A binder for this site on the ATP synthase delta subunit from Betaproteobacteria must cover a patch of largely nonpolar helical surface while accommodating the charged side chains around it. No experiment stands behind the structures or outcomes described here; all are computed predictions.

Target sequence: MAELTTVARPYGEAVFRAAVEAGSVAAFGDALFVLGATADDPQAAALLGNPKVTVTEKVAVLSAPAGALAMPVANLLTMLIESGKASLLPFIAEHFAKLQREHEGVVKATITSAMVLSDADKVGLVEALGRKYGKRVEAVVVVDAELIGGARVQIGDDVIHASVRDTLDQMKQALTA

Starting minibinder, 73 residues: PSPAERFRMAREEVRRKLAKYKKVFAGDPETLSELLGLEAEWLAVPEGDMPVLLEVDSKIEALYLYFMMTKAQ

The binder approached mainly through its third helix. Each mutant was built from and compared with the working design, the best so far. All substitutions were in the binder, on helix 3 unless otherwise stated.

## Mutant 1: positions 65 and 66

The first substitutions were L to T at position 65 and Y to I at position 66. The leucine had rested on target L76 and M79, and the tyrosine on target R17 and E21, hydrogen bonding to the latter. Against the working design, the mutant lost heavily on predicted affinity. No reliable binding arrangement emerged, perhaps because the shorter side chains gave up both nonpolar contact and the hydrogen bond.

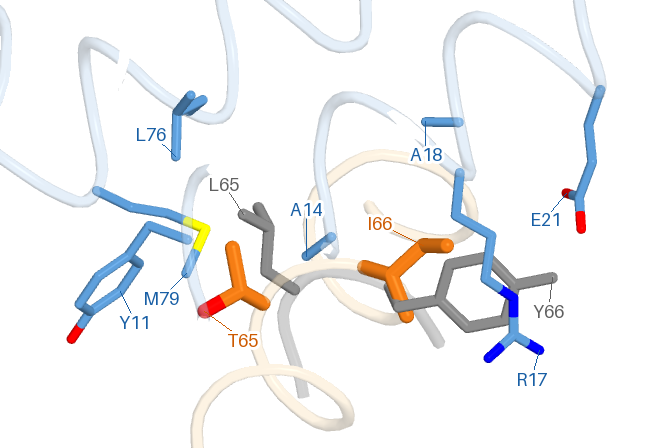
L to T at position 65 and Y to I at position 66 (old side chains gray, new orange), with target residues including R17, E21, L76 and M79 in blue. Each close-up shows one of several predicted models, with close polar atoms joined by dashes; only those that persist from model to model count as bonds in the text.

## Mutant 2: positions 51 and 59

P to L at position 51 accompanied K to M at position 59. The proline had grazed target E3, and the lysine had leaned on target P10. The pair did essentially nothing to predicted binding and was dropped. Leucine met target E3 more fully, while methionine kept the proline contact, which probably needed only a nonpolar stem.

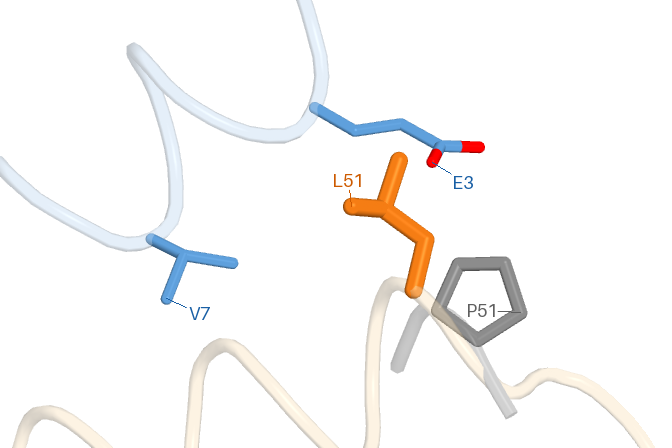
P to L at position 51, with target E3 and V7.

## Mutant 3: positions 61 and 69

Next came E to A at position 61 and M to F at position 69. The glutamate had touched target Y11, and the methionine target A14, A18 and P72. The computed binding call was a large loss. The complex could not be modelled convincingly; lost reach at 61 or a rigid ring at 69 could have been responsible.

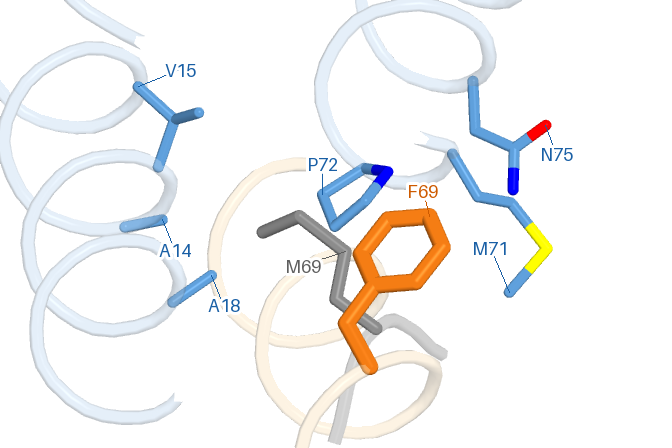
M to F at position 69, with target A14, A18 and P72.

## Mutant 4: positions 51 and 55

P to H at position 51 was paired with E to L at position 55. The old residues had brushed target E3 and rested on target T6, respectively. Predicted target engagement was greatly reduced. No dependable placement was found, and those modest contacts did not explain so large an effect.

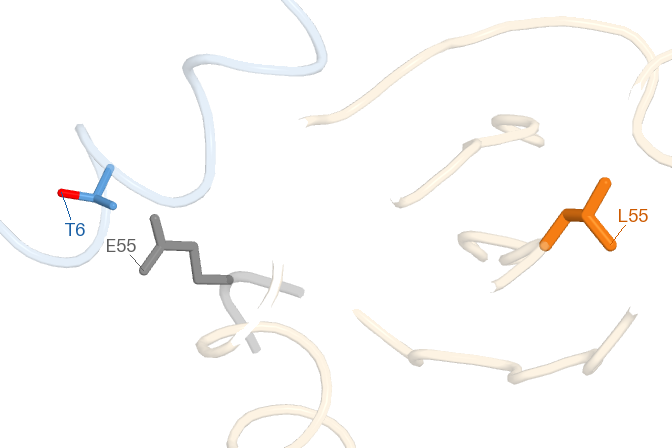
E to L at position 55 near target T6, with the mutant laid onto the earlier pose.

## Mutant 5: positions 61 and 66

E to R at position 61 and Y to I at position 66 replaced the partner of target Y11 and that of target R17 and E21. This mutant lost to the working design on predicted affinity. The binder shifted, bringing arginine to target P10 and isoleucine to target A14, R17 and A18. Binder D57 lost its salt bridge to target K85, and binder S58 its hydrogen bond to the target V7 backbone, which may have outweighed the new packing.

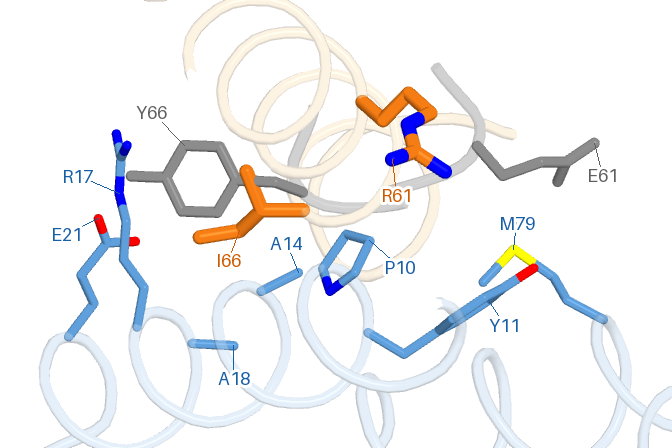
E to R at position 61 and Y to I at position 66, with target P10, Y11, R17 and E21.

## Mutant 6: positions 10 and 66

A to V at position 10, in helix 1, accompanied Y to L at position 66. The alanine had no persistent target contact; the tyrosine had hydrogen bonded to target E21. Together they improved predicted binding, and both were kept. Valine stayed off the interface, leucine covered target A14 and R17, and binder E61 and T70 reached target M79 and E21, respectively. The smaller leucine may have let the helix settle closer.

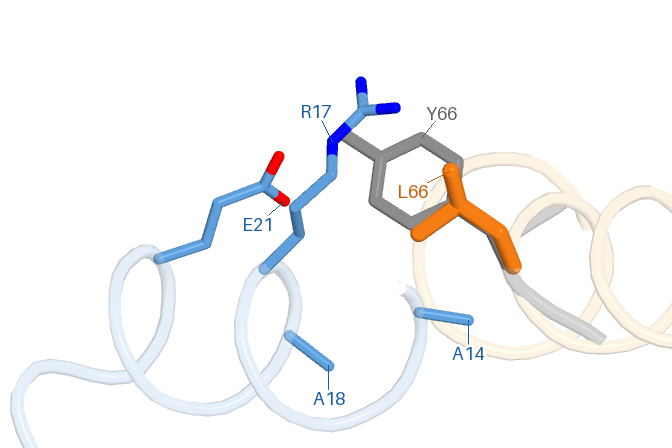
Y to L at position 66, with target A14, R17, A18 and E21.

## Mutant 7: positions 42 and 66

W to Y at position 42, in helix 2 and off the interface, was combined with L to Y at position 66, where leucine had covered target A14 and R17. The computed call was a loss of binding. The hydrogen bond to target E21 returned, but binder E61, L65 and T70 lost contact with target M79, N75 and E21, respectively. In this pose, tyrosine seemed to cost its neighbours their packing.

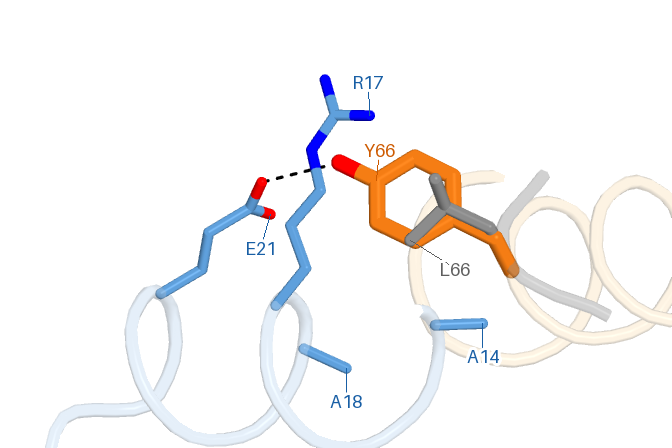
L to Y at position 66, with target A14, R17, A18 and E21.

## Mutant 8: positions 61 and 65

E to D at position 61 and L to V at position 65 shortened both side chains. The glutamate had hydrogen bonded to target Y11, touched target M79 and formed a salt bridge with target K85; the leucine had met target N75, L76 and M79. Modelled engagement fell sharply. No credible complex formed, suggesting that reach mattered at one or both positions.

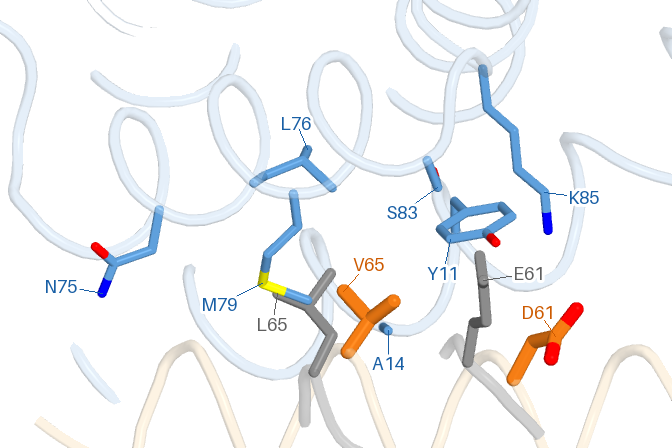
E to D at position 61 and L to V at position 65, with target Y11, L76, M79 and K85.

## Mutant 9: positions 42 and 65

W to Y at position 42 now accompanied L to I at position 65. Only the leucine had steadily touched the target, at N75, L76 and M79. The mutant won by a wide margin on predicted affinity and became the working design.

The binder shifted, placing isoleucine against target P10, Y11 and A14. Binder E34 gained a salt bridge to target R17, while binder D57 lost its own to target K85 and binder K17 escaped that residue's like charge. Isoleucine's branching may have favored the new seating, although a contribution from position 42, still off the interface, could not be excluded.

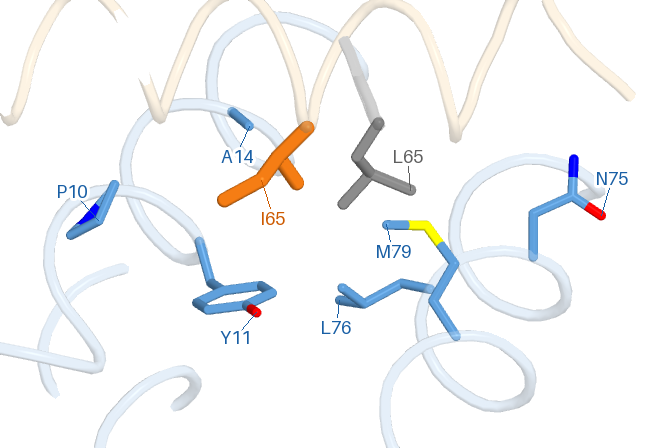
L to I at position 65, with target P10, Y11, A14, N75, L76 and M79.

## Mutant 10: positions 58 and 66

S to N at position 58 joined L to Y at position 66. The serine had scarcely reached target P10; the leucine had lain across target A14, R17 and A18. The pair improved predicted binding and was carried forward. Asparagine rested on target P10 and hydrogen bonded to target E13, while tyrosine retained leucine's contacts and added a hydrogen bond to target E21. Unlike in mutant 7, the pose may have suited tyrosine, or asparagine may have supplied the gain.

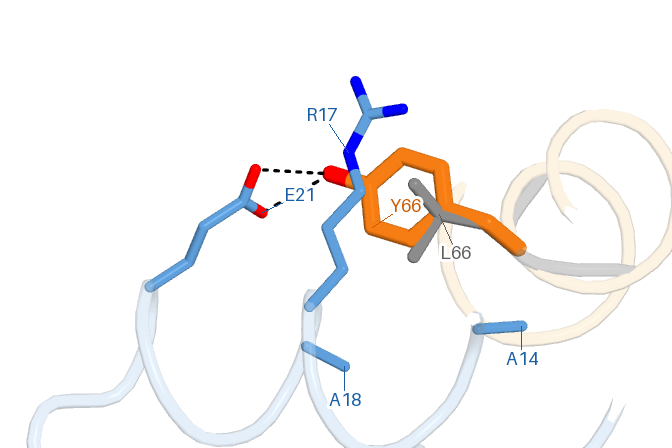
L to Y at position 66, beside target A14, R17, A18 and E21.

## Mutant 11: positions 65 and 66

I to F at position 65 and Y to P at position 66 altered the residues spanning the target helix from P10 to E21. The predicted call was a severe loss of binding. The binder had no clear placement. Proline probably disrupted helix 3, and phenylalanine may have been too bulky.

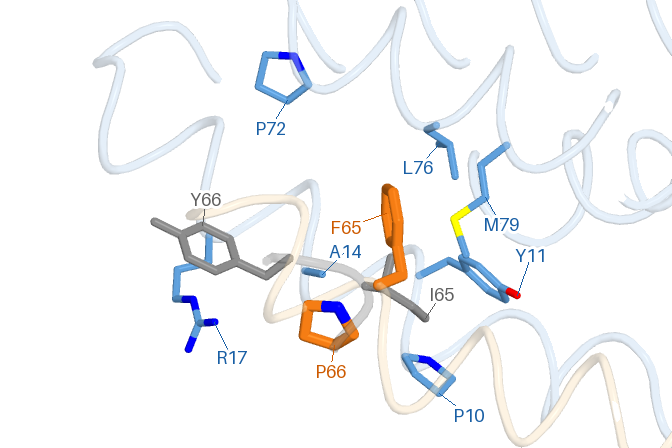
I to F at position 65 and Y to P at position 66, with target P10, Y11, A14 and R17.

## Mutant 12: positions 58 and 61

N to S at position 58 came with E to D at position 61. Both old residues had touched target P10, and asparagine had hydrogen bonded to target E13. Expected engagement dropped far below that of the working design. The binder moved, with serine meeting target V7 and Y11 and aspartate bonding to target Y11 and K85. Binder I65 and Y66 both left target A14, so the new polar contacts apparently came at the expense of central packing.

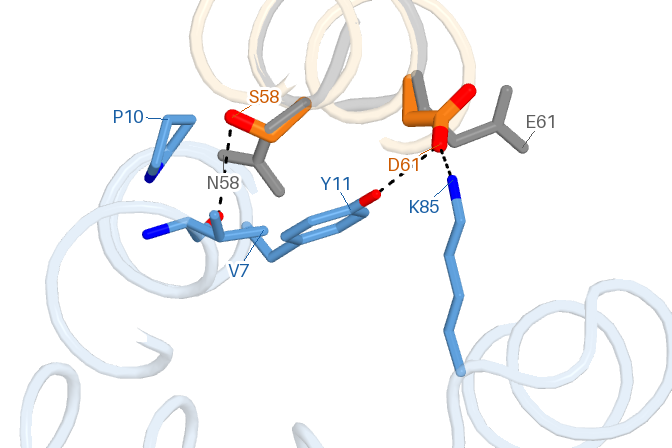
N to S at position 58 and E to D at position 61 near target V7, P10, Y11 and K85, with the old binder laid onto the new pose.

## Mutant 13: positions 58 and 69

N to L at position 58 replaced the hydrogen bond partner of target E13, and M to Q at position 69 replaced a side chain nestled among target A14, V15, P72 and L76. The mutant lost badly on predicted affinity. The pose changed, and neither new residue held a target contact. Each substitution plausibly mismatched the polarity of its surroundings.

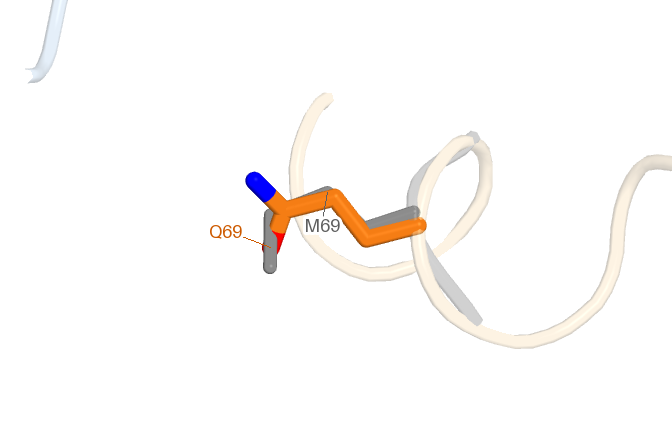
M to Q at position 69, with the old binder laid onto the new pose and no target residue near enough to draw.

## Mutant 14: positions 62 and 69

A to E at position 62, beside target P10, accompanied M to I at position 69, among target A14, V15, P72 and L76. They left predicted binding about unchanged and were not retained. Isoleucine preserved most of that packing and the backbone hydrogen bond to target N75. Glutamate added contact with target E13 and A14, possibly offset by repulsion from the former.

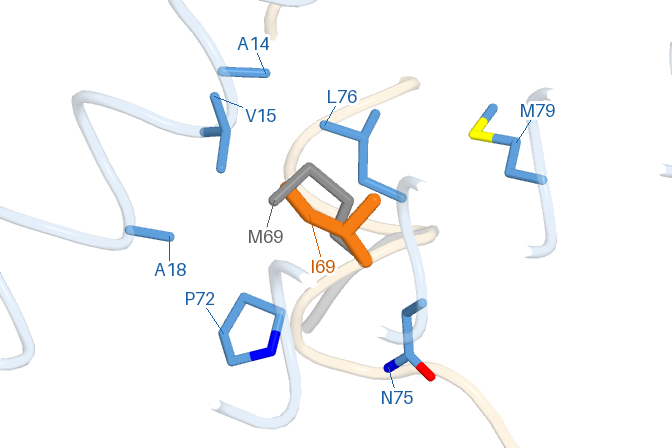
M to I at position 69, with target V15, P72, N75 and L76.

## Mutant 15: positions 34 and 61

E to Y at position 34, in helix 2, was paired with E to F at position 61. The first glutamate had formed a salt bridge with target R17; the second had touched target P10. The computed binding call was a large loss. Tyrosine lay against target R17 and phenylalanine against target P10 and Y11, while binder M68 left target M79. Aromatic packing seemingly could not repay the lost interactions.

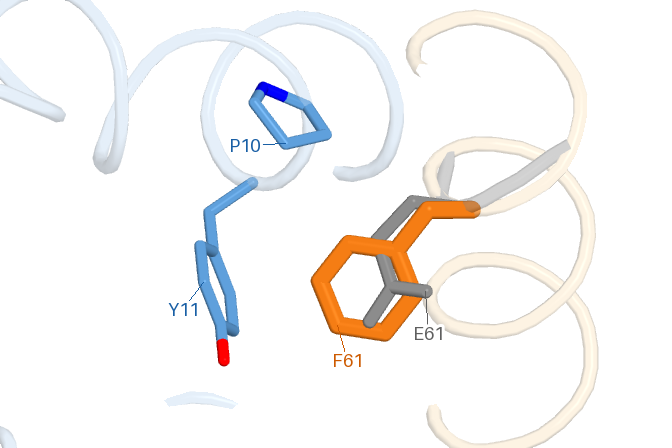
E to F at position 61, with target P10 and Y11.

## What the target favored

Mutant 10 was the best design, with far better predicted binding than the start. It carried V10, Y42, N58 and I65, with the original Y66 restored.

Final sequence: PSPAERFRMVREEVRRKLAKYKKVFAGDPETLSELLGLEAEYLAVPEGDMPVLLEVDNKIEALYIYFMMTKAQ

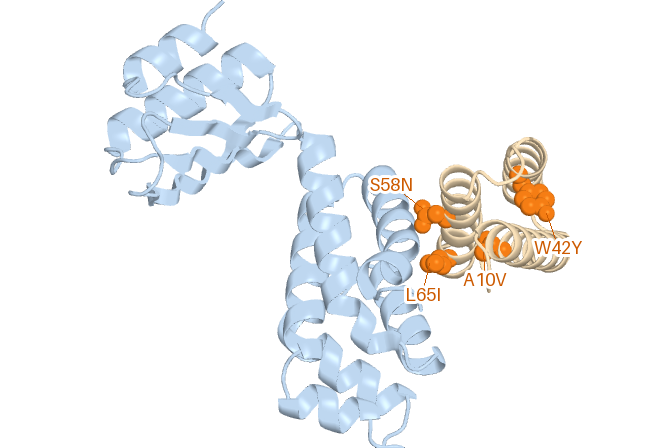
The final complex, with the target pale blue, the binder pale orange and side chains differing from the start as orange spheres.

Because substitutions came in pairs, individual preferences remained inferences. The predictions favored a nonpolar centre on the binder: isoleucine at 65 against target P10, Y11 and A14, and methionine, or perhaps isoleucine, at 69 against target V15, P72 and L76. Around it, in the final pose, they favored partners for the charged rim, with binder N58 and Y66 hydrogen bonding to target E13 and E21, and binder E34 and E55 pairing with target R17 and R9. They also favored keeping glutamate at 61, as every mutant replacing it fared worse. The side chains to avoid, judging by the pairs that contained them, were threonine, valine or phenylalanine at 65, isoleucine or proline at 66, and phenylalanine or glutamine at 69.